# Mutating a nanobody against a cysteine-rich CPCC domain protein

The target is a cysteine-rich CPCC domain-containing protein from Burkholderiaceae.

Target sequence: MDLEYQCNCCDYFTVDARGEWEICPVCFWEDDGFGLDDLDSWSGANHGLTLRQARANFARIGACCEAMRSKVLPVEERGRYRYVPRQV

Starting nanobody, numbered sequentially rather than by an antibody scheme: QLQLVESGGGLVQAGGSMRLSCAASRNIDNYYTGWHRQAPGKQRELVAKIEDGETNYADSVKGRFTISRDNTKNTVYLQMNSLKVEDTAVYYCAAFDTDTREFYWGQGTQVTVSS

Backbone model:
Amino acid sequence: MDLEYQCNCCDYFTVDARGEWEICPVCFWEDDGFGLDDLDSWSGANHGLTLRQARANFARIGACCEAMRSKVLPVEERGRYRYVPRQV
Amino acid sequence: QLQLVESGGGLVQAGGSMRLSCAASRNIDNYYTGWHRQAPGKQRELVAKIEDGETNYADSVKGRFTISRDNTKNTVYLQMNSLKVEDTAVYYCAAFDTDTREFYWGQGTQVTVSS
Repeated sequence: MDLEYQCNCCDYFTVDARGEWEICPVCFWEDDGFGLDDLDSWSGANHGLTLRQARANFARIGACCEAMRSKVLPVEERGRYRYVPRQV
Repeated sequence: QLQLVESGGGLVQAGGSMRLSCAASRNIDNYYTGWHRQAPGKQRELVAKIEDGETNYADSVKGRFTISRDNTKNTVYLQMNSLKVEDTAVYYCAAFDTDTREFYWGQGTQVTVSS
């Protein structure tokens, strides 16, 4: 798939509109409009999680947080999305 | 369907203040709401939002802008102080129904900050 927007948590291109509270299917981050310029802002939609925390969680456990581990797209299925990792 | 109508934009000098209003066509108690902006040639960006009463701001506006909401009037506000030329943009109201997960934009209001 070739969706226009890159998820700011997991860096897969899974979002078709920025800042509309869409849920990323790969990591289950809810796209509330915060980006990499706002890594330490608290997200109410993501229960107070910051992007810095969510990105670290994804690297460690493959989900934006522990509670979402059972809902995320399995690693072997993620190849359906374009992936461009970013350093923060 | 929810309709959102922004007002209050216009021309203001740098260092000045302006207050935007966003009137919703019905009750917004169960909605997340916010303000985004789009400057010429740039992508639309988040400015401020309210989610279950919690306010959050983009770093570029912290300390200068205040989002608020009056649920009895179904209206969201953006108080903008210490305005800079780089705040020039079309400002859009946004609302997200947390029950249905439907999203709505307003049509926008122009804010122009002159030096």

All structures and outcomes here are computed predictions, untested by experiment.

## Round 1: N56R

The starting design is our first reference. N56R replaces a binder CDR2 asparagine that rests against target F34 and W42 and hydrogen-bonds to the W42 backbone. With the reference as the baseline, the mutation lowers predicted affinity and is dropped. The variant cannot be placed reliably on the target. In this background, the long arginine may fail to make up for asparagine's short-range hydrogen bond.

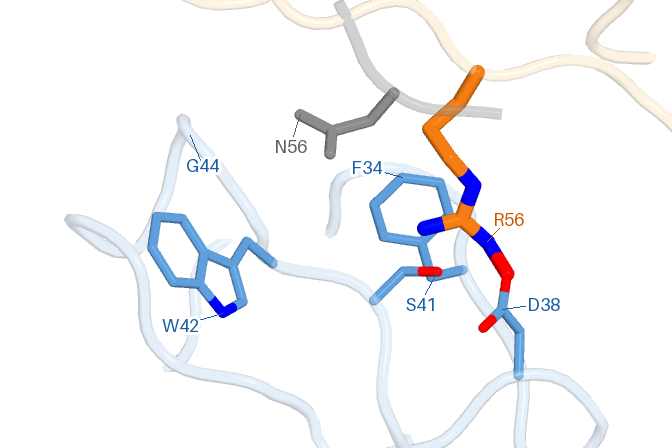
Binder N56R with target F34, D38, S41, W42 and G44, showing the old side chain in gray, the new one in orange and target residues in blue. Dashes in these pictures mark polar contacts in a single prediction; the description keeps to bonds found in a majority of the models.

## Round 2: E51I

E51I changes a binder CDR2 glutamate that hydrogen-bonds to target W21 and the backbone of G44 and A45, while lying near the like-charged D32. Think of it as a large downgrade to predicted binding, so E51 stays. No dependable binding arrangement emerges. Isoleucine removes the charge repulsion, but its side chain cannot hydrogen-bond, which probably costs more than is gained.

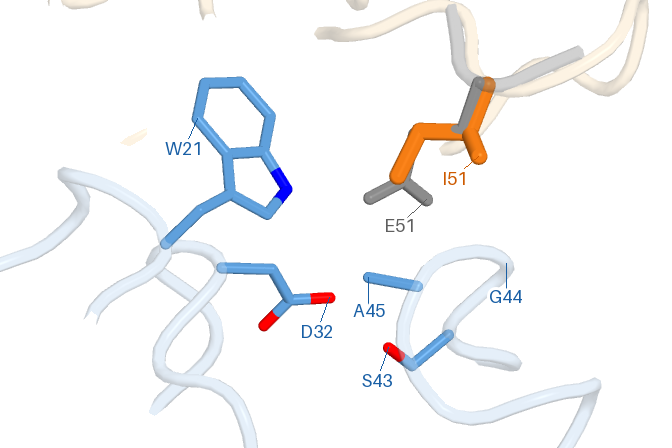
Binder E51I overlaid on the reference pose, with target W21, D32, G44 and A45.

## Round 3: Y57W

Y57W enlarges a binder CDR2 tyrosine that only grazes target F34 and S41. The prediction is that it greatly weakens binding, and the reference stands. The variant's position is uncertain, and such faint original contacts do not explain the loss. Perhaps the larger ring disturbs the binder's own local structure.

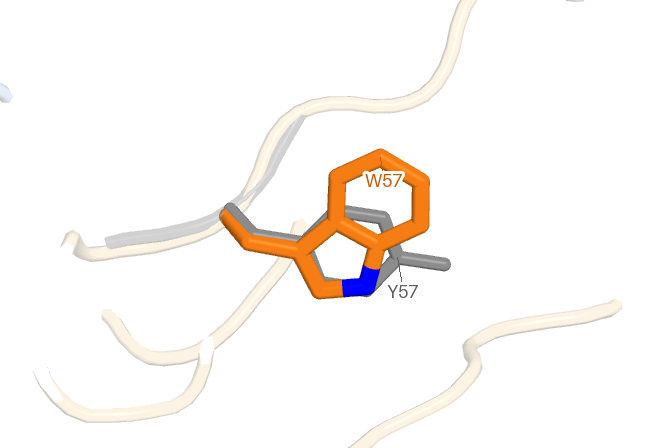
Binder Y57W overlaid on the reference pose, with no target residue near enough to draw.

## Round 4: F103L

F103L removes an aromatic ring in the binder's CDR3 that lies against target E20 and W21. Basically, it pushes predicted binding downward and is set aside. The new contacts cannot be read with confidence. Leucine is still hydrophobic, but plausibly covers this patch less well than a broad, flat ring.

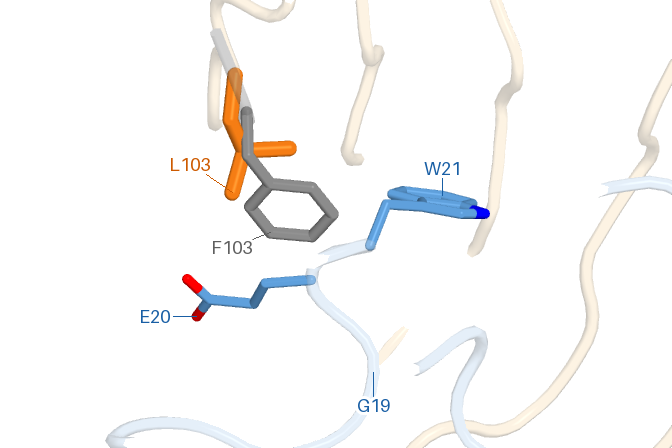
Binder F103L with target G19, E20 and W21.

## Round 5: K49Y and N56I

In the binder's CDR2, K49Y replaces a lysine that touches target F34 and forms a salt bridge with D32, while N56I replaces the asparagine contacting F34 and W42. Modeling suggests that the binder loses much of its affinity, so neither is kept. There is no trustworthy pose. Giving up both a positive charge and a hydrogen-bonding amide is a likely cause, though this round cannot divide the blame.

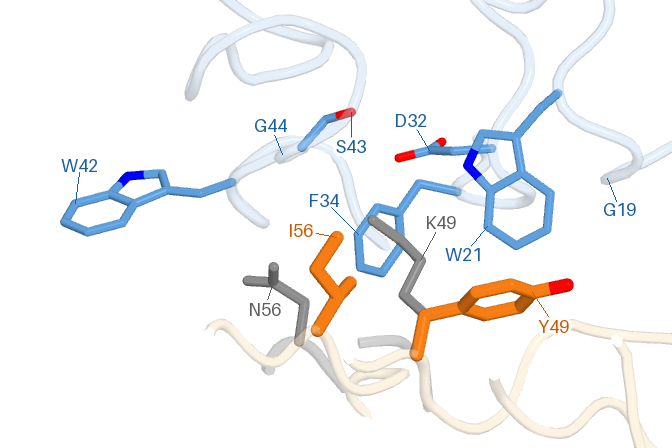
Binder K49Y and N56I overlaid on the reference pose, with target W21, D32, F34 and W42.

## Round 6: E54V and F96L

E54V changes a binder CDR2 glutamate that brushes target W42 and G44, and F96L shrinks a CDR3 residue lying against target W21. In this variant, predicted recognition of the target is better, and it becomes the reference.

V54 makes no persistent contact, L96 still meets W21, and binder D59 loses a backbone hydrogen bond to target D38. Shedding a negative charge near an acidic target may help, as may a smaller side chain beside W21. Neither mutation can be credited alone.

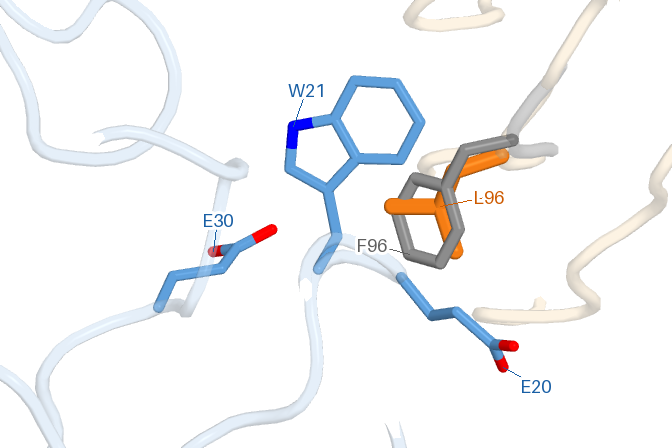
Binder F96L with target E20, W21 and E30.

## Round 7: R101H

R101H replaces a binder CDR3 arginine that forms a salt bridge with target E30, hydrogen-bonds to the W21 backbone and leans on I23. Relative to the reference, it lowers predicted affinity, so R101 stays. Histidine still touches I23 and hydrogen-bonds to E30, but the salt bridge and backbone bond are gone. Being shorter and mostly neutral, it probably lacks the reach and charge for both jobs.

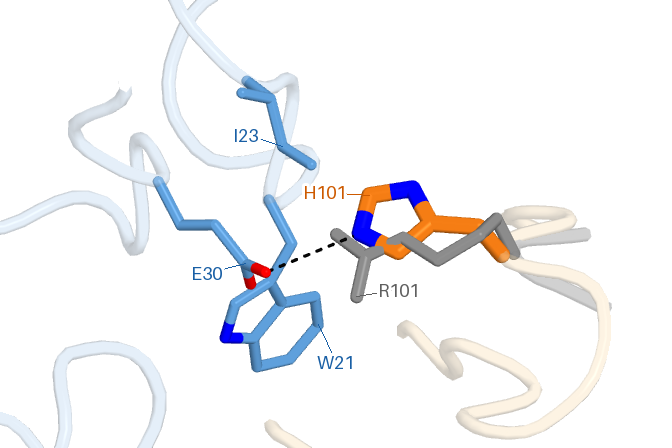
Binder R101H with target W21, I23 and E30.

## Round 8: A58I

A58I enlarges a binder CDR2 alanine that has no consistent contact with the target. Think of it as a large upgrade to predicted binding, and it joins the reference. I58 just reaches target F34 and D38. Extra hydrophobic surface near F34 could help, but contacts this light do not fully explain the gain.

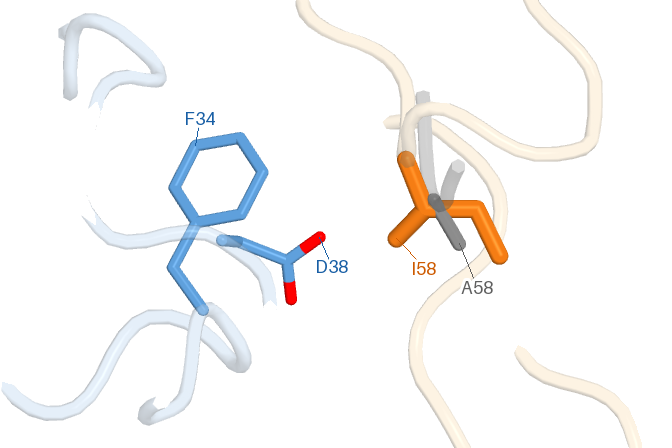
Binder A58I with target F34 and D38.

## Round 9: K49Y

K49Y now comes alone, replacing a binder lysine that lies against target W21, D32 and F34 and forms a salt bridge with D32. The expectation from modeling is that it greatly weakens binding, so K49 stays. The complex has no well-defined arrangement. A bulky, neutral ring probably suits this spot poorly, whereas lysine offers both a flexible hydrocarbon stem for the aromatic neighbors and a charged tip.

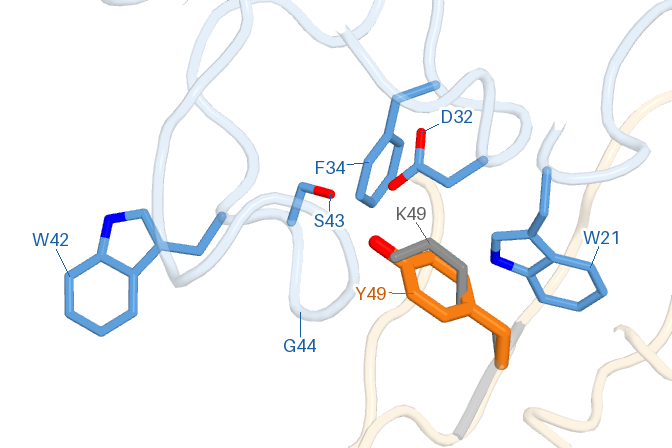
Binder K49Y overlaid on the reference pose, with target W21, D32, F34 and W42.

## Round 10: Y32V

Y32V shortens a binder CDR1 tyrosine that sits against target W21 and A45. Basically, it pushes predicted binding sharply downward and is discarded. The variant's contacts are unresolved, but valine is probably too short to span the space between those target residues.

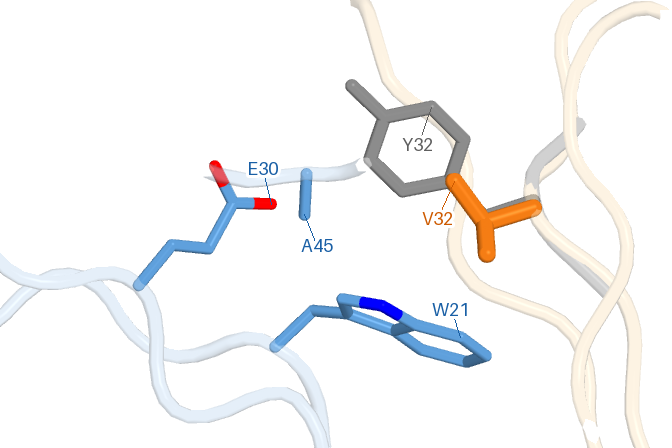
Binder Y32V overlaid on the reference pose, with target W21, E30 and A45.

## Round 11: E51N

E51N puts a neutral amide in place of the binder glutamate that hydrogen-bonds to target W21, G44 and A45. Modeling suggests a large loss of affinity, and the reference is unchanged. No reliable geometry is available. Taken with E51I, this implies that polarity alone is insufficient: the site probably needs glutamate's length, its carboxylate, or both.

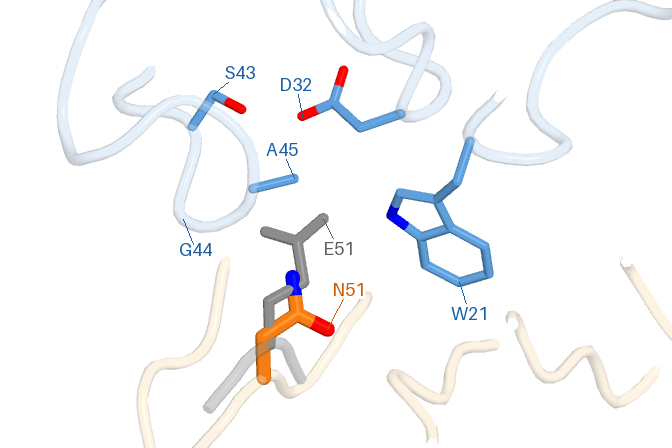
Binder E51N overlaid on the reference pose, with target W21, D32, G44 and A45.

## Round 12: N56H and R101D

N56H changes the binder asparagine contacting target F34 and the W42 backbone, while R101D reverses the charge of the arginine engaging target W21, I23 and E30. In this variant, predicted recognition is far poorer, and both are dropped. Its placement is uncertain. An aspartate facing E30 would plausibly turn attraction into repulsion, but the histidine's share is unknown.

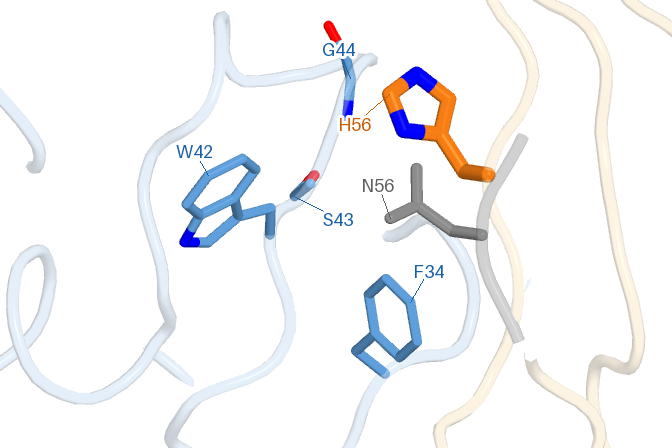
Binder N56H with target F34, W42, S43 and G44.

## Round 13: L96F and F103L

L96F restores the binder's original ring beside target W21, and F103L removes the ring contacting target E20 and W21. With the reference as the baseline, the pair greatly lowers predicted affinity and is not kept.

Both positions retain their partners, but binder K49 loses contact with W21, and binder W105 loses its hydrogen bond to E20. A new salt bridge from binder R44 to E20 apparently cannot compensate. Since the amino acid composition is unchanged, where the ring sits around W21 seems to matter.

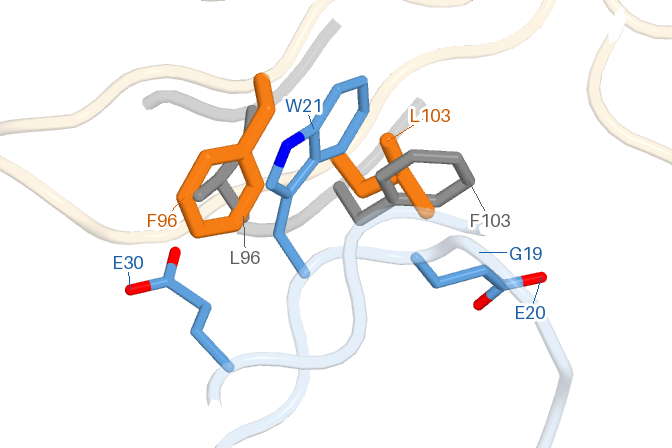
Binder L96F and F103L with target G19, E20, W21 and E30.

## Round 14: N56R

N56R is now made in a binder carrying V54, I58 and L96, where N56 touches target F34 and hydrogen-bonds to the W42 backbone. Think of it as an upgrade to predicted binding, giving a new reference.

R56 forms salt bridges with target D32 and D38 and lies along F34 and S41. Binder K49 trades its D32 salt bridge for hydrogen bonds to the target backbone at G19 and D32. Binder V54 gains contact with target G44, while binder W105 loses its hydrogen bond to target E20.

The same mutation hurts in round 1, so its effect depends on the background. The intervening mutations may let arginine settle against the acidic patch, though we cannot tell which is responsible.

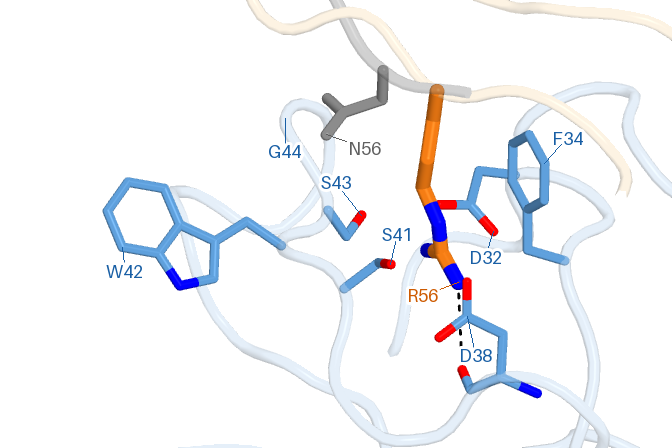
Binder N56R with target D32, F34, D38, S41 and W42.

## Round 15: T33L and L96Y

T33L changes a binder CDR1 threonine that skims target W21, and L96Y enlarges the CDR3 leucine resting against that same residue. The prediction is that the pair greatly weakens binding, so neither carries forward. Both positions keep their contacts, but binder A94 no longer touches W21, and binder R101 loses its bond to the W21 backbone. Added bulk from either mutation may shift the fit around the tryptophan.

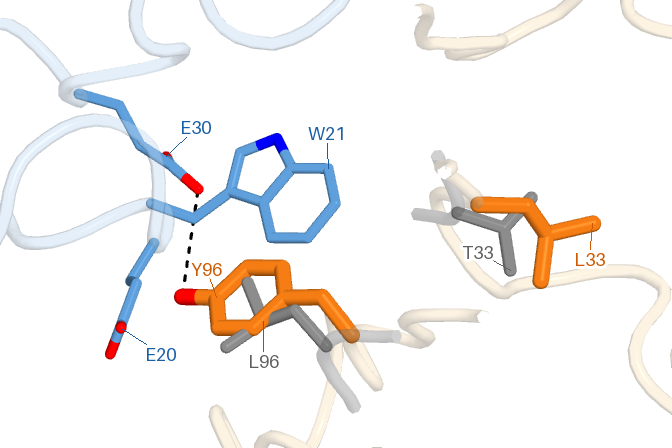
Binder T33L and L96Y with target E20, W21 and E30.

## Round 16: G34P

G34P replaces a binder CDR1 glycine in glancing contact with target W21. Basically, it pushes predicted binding far downward, and G34 stays. The variant finds no convincing placement. Proline restricts the backbone and removes an amide hydrogen, so it may distort the local fold or crowd W21.

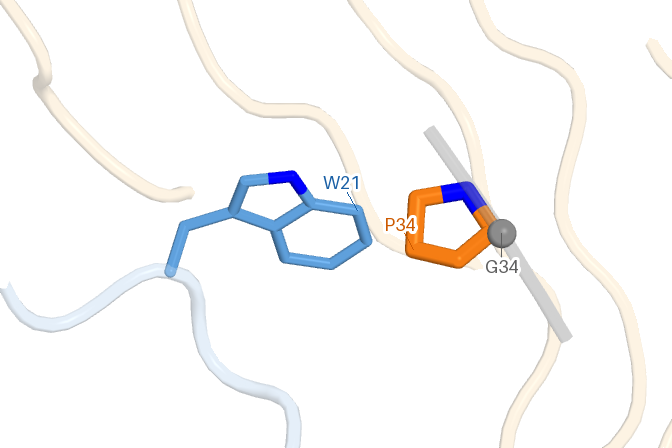
Binder G34P with target W21.

## The final design and what the target wants

The best design is the round 14 variant, carrying E54V, N56R, A58I and F96L. It has a confidently modeled interface and is predicted to bind far better than the start.

Final sequence: QLQLVESGGGLVQAGGSMRLSCAASRNIDNYYTGWHRQAPGKQRELVAKIEDGVTRYIDSVKGRFTISRDNTKNTVYLQMNSLKVEDTAVYYCAALDTDTREFYWGQGTQVTVSS

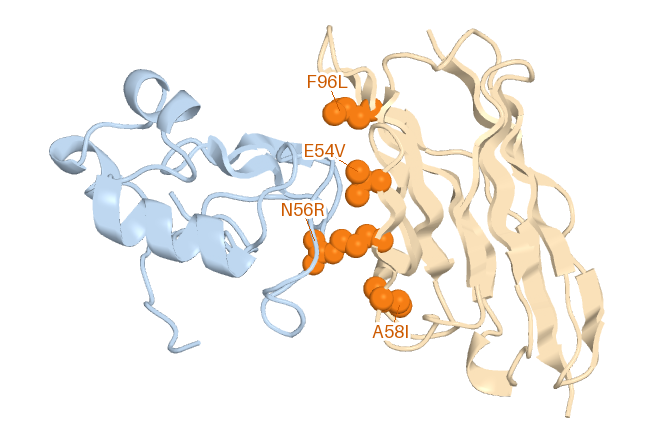
The final complex, with the target in pale blue, the binder in pale orange and side chains that differ from the start as orange spheres.

The predictions favor a close hydrophobic fit around target W21. The binder supplies aromatic rings at Y32 and F103 alongside the smaller A94 and L96, with glycine at 34. Leucine at 96 is supported only by paired mutations.

They also favor positive side chains facing the target's acidic residues: binder R101 at target E30, K49 beside D32 and, in the final background, R56 at D32 and D38. Charge matching has limits, however. Binder E51 is preferred over both neutral replacements despite lying near D32, probably for its hydrogen bonds to target W21, G44 and A45. At the binder's periphery, the predictions favor isoleucine at 58 and accommodate valine at 54.

The changes to avoid, by these predictions, are swapping the binder's rings at 32 or 103 for smaller aliphatic groups, giving up the charged side chains at 49, 51 or 101, enlarging 33 and 96 together, and introducing proline at 34 or tryptophan at 57. Even positions with little direct contact can matter greatly, and each mutation needs judging in the background that will carry it.